Substitutions in a minibinder against a Lokiarchaeota MPN domain protein

The target is an MPN domain-containing protein from Candidatus Lokiarchaeota, or possibly one domain of it. Its site spans strands, helices and loops, and mixes aromatic and aliphatic side chains with charged ones. All structures and binding outcomes here are computed, not measured.

Target sequence: MNIEENFIFPVYIYSSILEEIKKLCKNAKLEIFGYLIGNIYKWNGKNYIVIEEQLFLIGAVHSDKYSTSQIEGTAGKYEKIFQKMKRKKNNEELRIVGWWHSHPGFGPFLSSTDIHTQEFFFPESYQVALVVDPIKEELEFFTLDRDSNKKYKKISYAVIKS

Starting binder sequence: GLTLNDLENVILSDMAQYMFAMYNMKKIKEEIEEIRESDLSEEEKEKRIEKLRKAYARLEKFKAKVEKEFAEKKEEIKEDIAEQEAQ

The predicted pose of the binder on its target:
């Protein structure tokens, strides 16, 4: 193992953002989810990300119960929210660097459905999945690993105090 | 020309639609289990569960539609970006 490769992490996340996600997950009864938002950097030819924001997808559609038209209407607002976030941070290079979701009581892993979601929407090598189990108080970051039987692997991360 | 920002905007909307559909499908499954465990008559259980199964099927079709549309838009945007870079 090259010792210099162990001095940088592929993922950094601000503590305020990680604690925000953990709190959301702890307060929810069902699985919830959102986007991970940040910047992409290079060090010695390798990408790493710094997660600076999250966007919680408050997705329950209650009028006319399970209405697909309300799903479409609600989903269409997130583009504007993201653009406003870019302006507030004065950072037009802000990118979607992954997603997060909760596994209340059944541990951090990627199910077959989670793997499909990652492959379909977040296929880039820098894009990650954060899975939080608020009951077991465990969390892990994952990325795709197409060469493995599981198709994904844990990745290391560091928390930046904020 | 189309840009990476256009791709991300499609991700923001279509991923949200996909996840909201899955969220509602999961809620339907939980509601079905609650009905199965309730004190309702078997006839009433079957009636309520059948309505929920139809709602589940509609969400499944919607999710599949979103997947197809996303794949098509993603490919279109990537091809357009590639054509711009080749010129």

The 87-residue binder meets the site with two helices. Helix 1 runs from target Arg95 past Tyr35 to Tyr66, and helix 2 reaches target Ile71 and Phe120. Each trial modifies the running best, initially the starting design. Substituted residues are the binder's, and the partners they contact are the target's.

Trial 1 is E8F+M19W+F20I+L59V. Glu8 forms salt bridges with Lys86 and Arg95, Met19 touches Phe33 and Trp99, Phe20 covers a patch including Leu57 and Tyr78, and Leu59 meets Tyr66. The variant ranks lower. Trp19 leaves Trp99, Ile20 and Val59 reach less surface, and Phe8 cannot form the salt bridges, which may contribute.

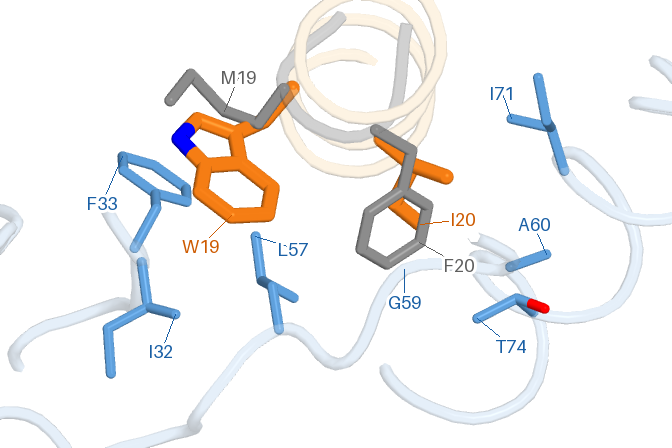
F20I and M19W near target Phe33, Leu57 and Ile71, with old side chains gray, new ones orange and target residues blue. Each close-up shows one of several predicted models, with close polar atoms joined by dashes; the text goes by what most predictions agree on, which may be fewer bonds.

Trial 2 is D14P+F62I+F70L+K78R. Phe62 lies against Thr68, Ile71 and Glu72, and Phe70 against Phe120 and Phe121, while Asp14 and Lys78 only graze the target. The prediction puts this design far behind, with no reliable placement on the target. Proline may disrupt helix 1, although its effect is not isolated.

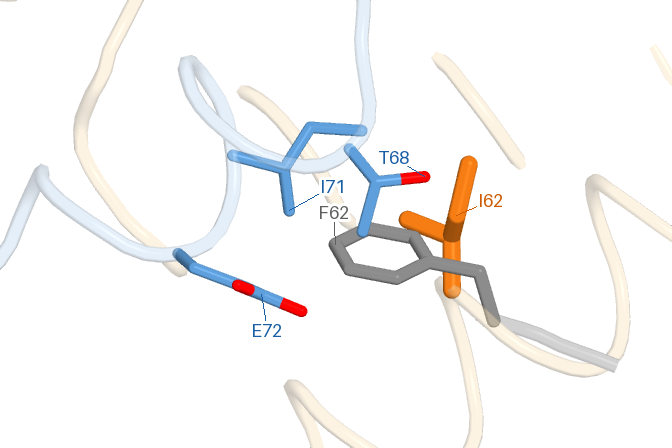
F62I beside target Thr68, Ile71 and Glu72.

Trial 3 combines I11F+M15L+K27I+K78R. Ile11 touches Ile96 and hydrogen-bonds to Tyr35 through its backbone, and Met15 sits among Tyr35, Trp99, Thr117, Phe121 and Phe122. Lys27 meets Leu30, and Lys78 brushes Glu124. The combination ranks lower. Phe11 has no stable partner and Leu15 retains only Tyr35 and Phe121, suggesting a poorly filled aromatic pocket.

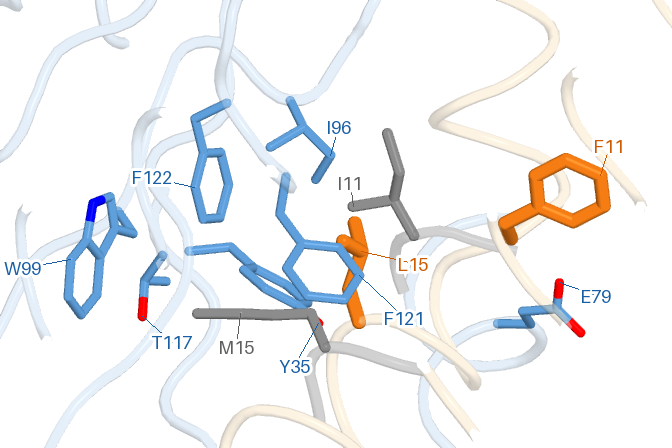
M15L and I11F near target Tyr35, Ile96, Trp99 and Phe121.

Trial 4 is L12I+Y18F+N24Q+F70L. Leu12 nestles among Tyr35, Tyr78, Glu79, Phe82 and Ile96. Tyr18 touches Thr117 and Phe121, Asn24 touches Tyr66, and Phe70 spans Phe120 and Phe121. This variant comes out behind in the prediction. Ile12 keeps the same partners, but Phe18 loses Thr117 and Leu70 loses Phe120, so thinner packing there may be responsible.

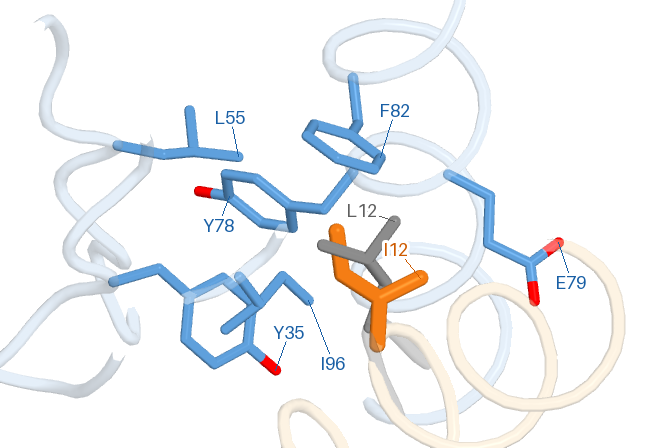
L12I among target Tyr35, Tyr78, Phe82 and Ile96.

Trial 5 introduces I11W+A16R+F20Y+L59F. Ile11 and Ala16 make backbone hydrogen bonds to Tyr35, Phe20 covers the Leu57 patch, and Leu59 meets Tyr66. The result ranks lower. Arg16 and Tyr20 find new hydrogen bonds and Phe59 reaches Thr68, but positions 11 and 16 lose their bonds to Tyr35. The added bulk may displace helix 1.

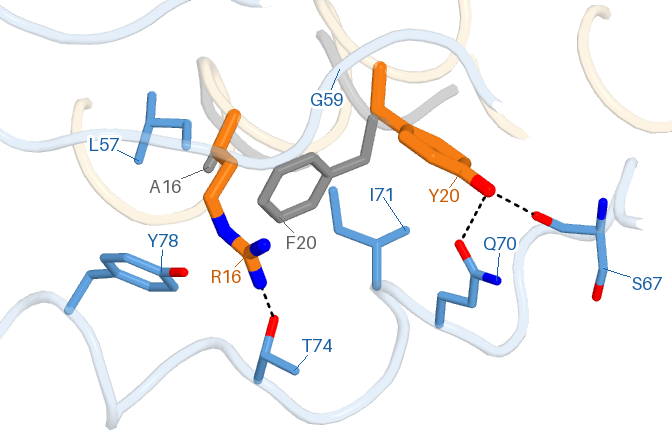
F20Y and A16R near target Ser67, Gln70, Ile71 and Thr74.

Trial 6 makes the single substitution M15F, where methionine contacts Tyr35, Trp99, Thr117, Phe121 and Phe122. It ranks far higher and becomes the running best. Phe15 retains all these partners and adds Leu57. A rigid ring probably fills this aromatic pocket better than flexible methionine does.

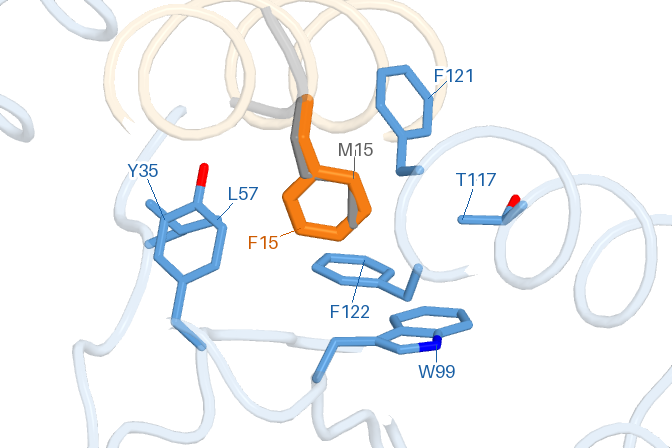
M15F among target Tyr35, Leu57, Trp99, Phe121 and Phe122.

Trial 7 adds E8D+D14K+Y23E+F62L. Glu8 pairs with Lys86 and Arg95, and Asp14 grazes Phe121. Tyr23 touches Leu30, Phe33 and Ala60, and Phe62 touches Thr68, Ile71 and Glu72. The design comes out ahead in the prediction, and all four substitutions are carried forward. Asp8 keeps the Arg95 salt bridge and a hydrogen bond to the Ile96 backbone, Lys14 stays marginal, Glu23 retains only Phe33, and Leu62 keeps its partners. Binder Ala16 regains a backbone bond to Tyr35 lost in trial 6. Helix 1 may sit better, but no single substitution can be credited.

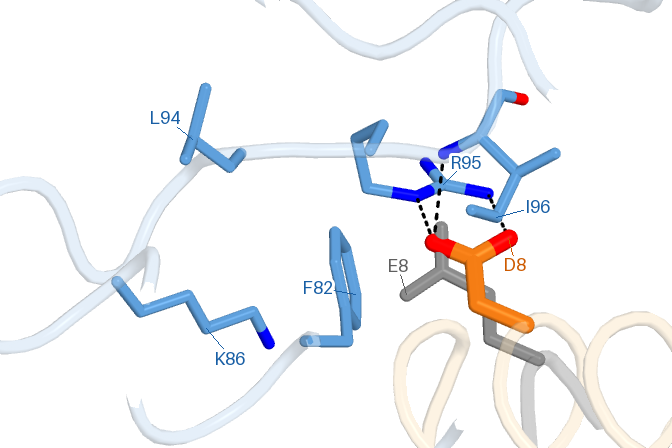
E8D near target Lys86, Arg95 and Ile96.

Trial 8 is Q17L+F20Q+L62S+E67V. Gln17 hydrogen-bonds to the Glu72 backbone and Glu67 to His116, while Phe20 and Leu62 both touch Ile71. It ranks lower than the running best. Both hydrogen bonds disappear, Ser62 retains only Thr68, and Gln20 bonds to the Ile58 backbone. The losses may together outweigh that new bond.

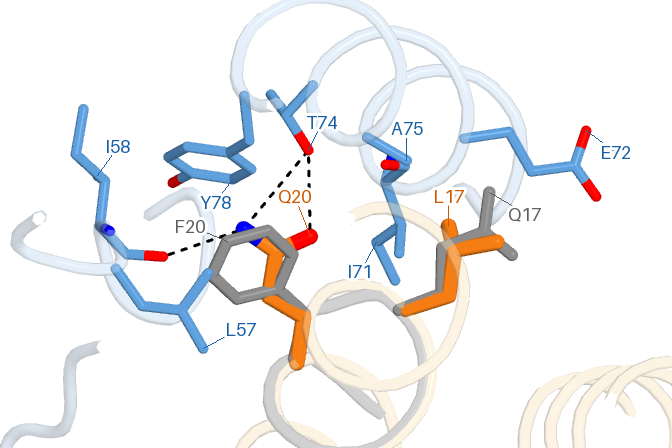
F20Q and Q17L near target Ile58, Ile71 and Glu72.

Trial 9 tests L4Q+A21K+E23L+L62Y. Leu4 touches Arg95, Ala21 skims Ile71, Glu23 meets Phe33, and Leu62 rests on Thr68, Ile71 and Glu72. In the prediction, the variant falls behind. Gln4 bonds to Arg95, Lys21 reaches Thr68 and Leu23 adds Ala60, but Tyr62 leaves Ile71 and Glu72. Binder Ile11 also loses its Tyr35 bond, suggesting a shifted fit.

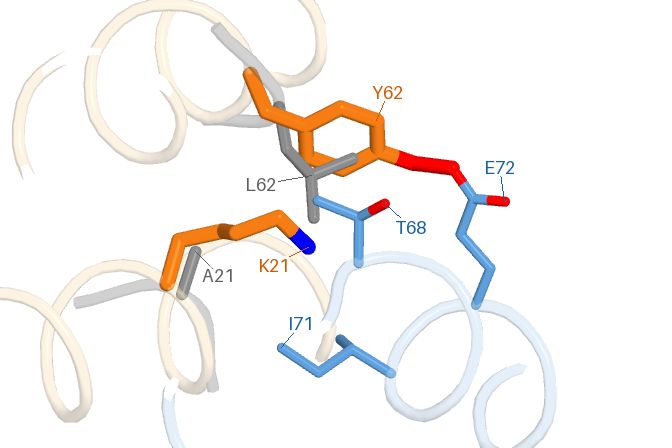
L62Y and A21K beside target Thr68, Ile71 and Glu72.

Trial 10 is L12M+K14R+L52H+L62F. Leu12 occupies the pocket by Tyr78, Lys14 grazes Phe121, Leu52 touches Tyr66, and Leu62 lies by Ile71. The rank is essentially unchanged, and the running best stays. Met12 adds Leu55, Phe62 keeps the same partners, and His52 makes no lasting contact. Positions 12 and 62 appear to accept these hydrophobic alternatives.

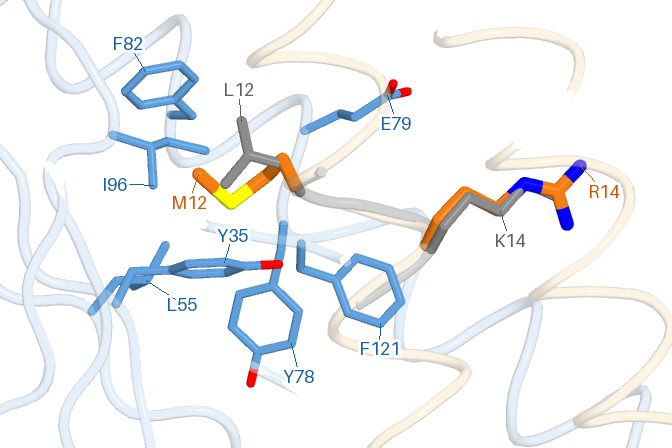
L12M and K14R near target Tyr35, Leu55, Tyr78 and Phe121.

Trial 11 makes A71M, at a helix 2 alanine that scarcely reaches Phe120. It ranks about level and is not kept. Met71 packs against Phe120, but binder Glu67 loses its bond to His116, possibly offsetting the gain.

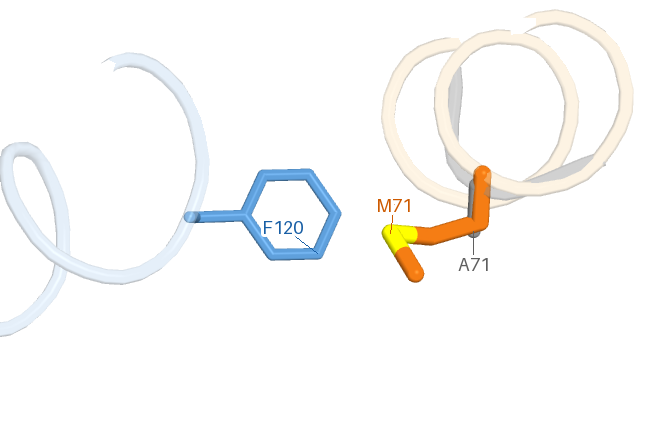
A71M beside target Phe120.

Trial 12 combines N9Y+E67Y+F70L+A71I. Asn9 touches Glu79, Glu67 bonds to His116, Phe70 contacts Phe120 and Phe121, and Ala71 brushes Phe120. The design ranks lower. Tyr9 adds Phe82 and Gln83, and Leu70 keeps its partners. Loss of the His116 bond and of the bond from binder Ile11 to Tyr35 may contribute.

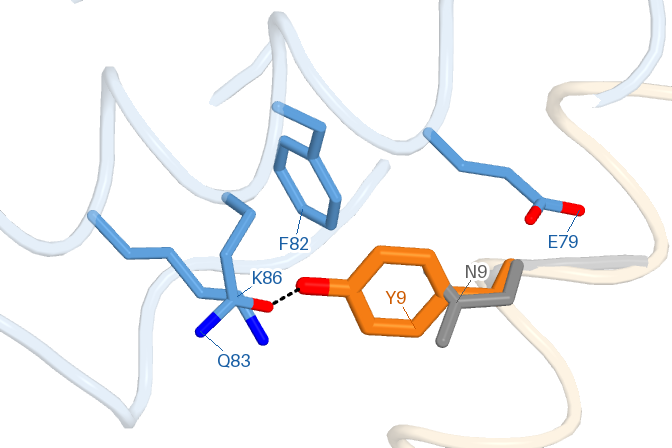
N9Y near target Glu79, Phe82 and Gln83.

Trial 13 is I11Q alone. Ile11 now touches Phe122, with its backbone bonded to Tyr35. The substitution comes out behind in the prediction. Gln11 keeps these contacts and adds Ile96 and a bond to the Phe121 backbone, but binder Asp8 loses its Ile96 bond, and binder Leu12 and Ala16 lose Tyr78. Burying an amide in these hydrophobic surroundings probably costs more than it returns.

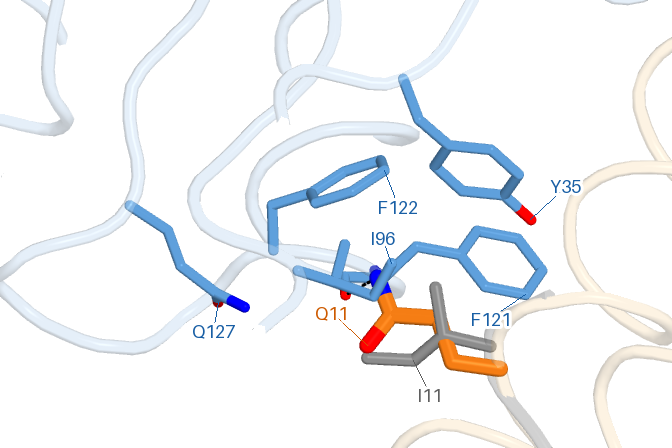
I11Q among target Tyr35, Ile96, Phe121 and Phe122.

Trial 14 makes N24Y, where asparagine rests against Tyr66. The ranking hardly moves, so the running best stands. Tyr24 keeps Tyr66, reaches Val61 and Ile71, and bonds to the Val61 backbone. The contacts do not explain the lack of gain.

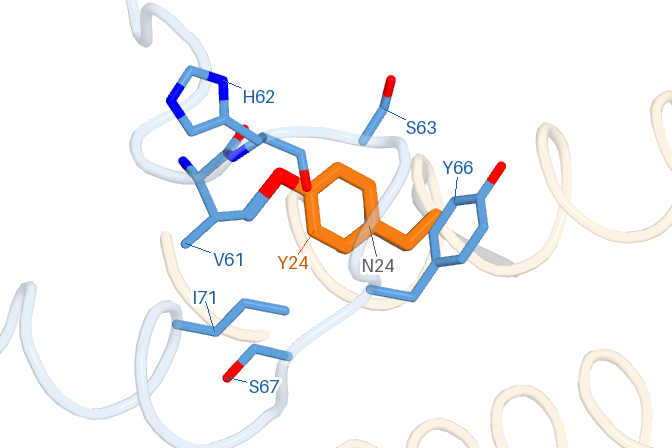
N24Y near target Val61, Tyr66 and Ile71.

Trial 15 is F20A, at a ring touching Phe33, Leu57, Gly59, Ile71, Thr74 and Tyr78. The variant comes out about even in the prediction and is not carried forward. Ala20 retains only Ile71. The ring apparently contributes little overall, so its removal alone is unlikely to explain the earlier setbacks involving position 20.

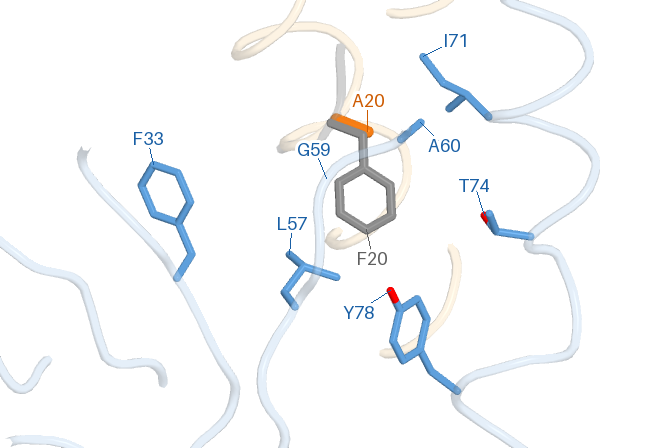
F20A near target Phe33, Leu57, Ile71 and Tyr78.

Trial 16 is I11V+M19L+E23Q+F70K. Ile11 touches Phe122, Met19 and Glu23 touch Phe33, and Phe70 lies on Phe120 and Phe121. This design ranks far lower. The new residues keep those partners, and Lys70 adds a bond to the Phe120 backbone. Placing a charge on this hydrophobic patch may be costly, but the contacts do not account for so large a drop.

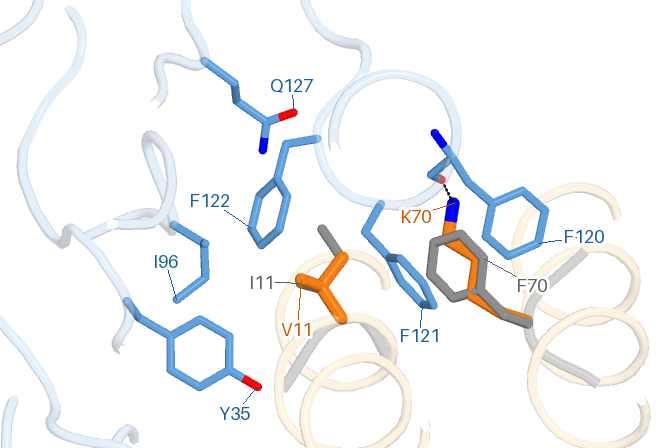
I11V and F70K near target Tyr35, Phe120, Phe121 and Phe122.

The overall best is the trial 7 design, carrying E8D+D14K+M15F+Y23E+F62L. It ranks far higher than the start, and its interface is predicted with confidence.

Final binder sequence: GLTLNDLDNVILSKFAQYMFAMENMKKIKEEIEEIRESDLSEEEKEKRIEKLRKAYARLEKLKAKVEKEFAEKKEEIKEDIAEQEAQ

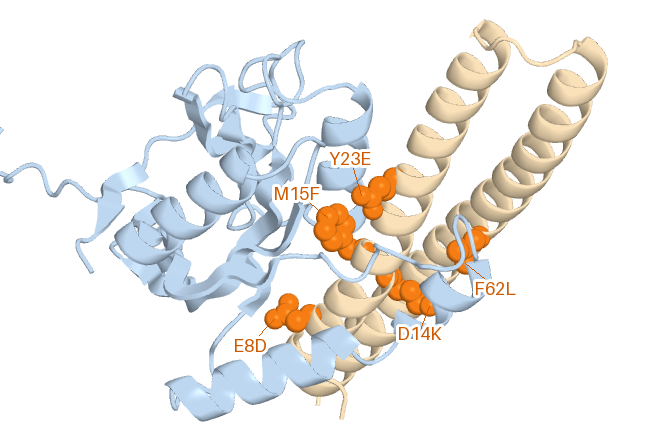
The final complex, with the target pale blue, the binder pale orange and side chains that differ from the start as orange spheres.

The predictions most clearly favor phenylalanine at binder position 15, in the pocket lined by target Tyr35, Trp99, Phe121 and Phe122. Nearby, they favor isoleucine at 11 and accept leucine or methionine at 12, with the helix 1 backbone bonded to target Tyr35. Combined substitutions give weaker support for an acid at 8 facing target Arg95, leucine or phenylalanine at 62 against target Ile71, glutamate at 67 by target His116, and phenylalanine at 70 on target Phe120 and Phe121. Binder position 20 tolerates alanine, and the larger residues tried singly at 24 and 71 bring no predicted gain. The predictions disfavor glutamine at 11 and, less certainly, bulky residues at 11 or 16, proline within helix 1, and leucine or lysine at 70.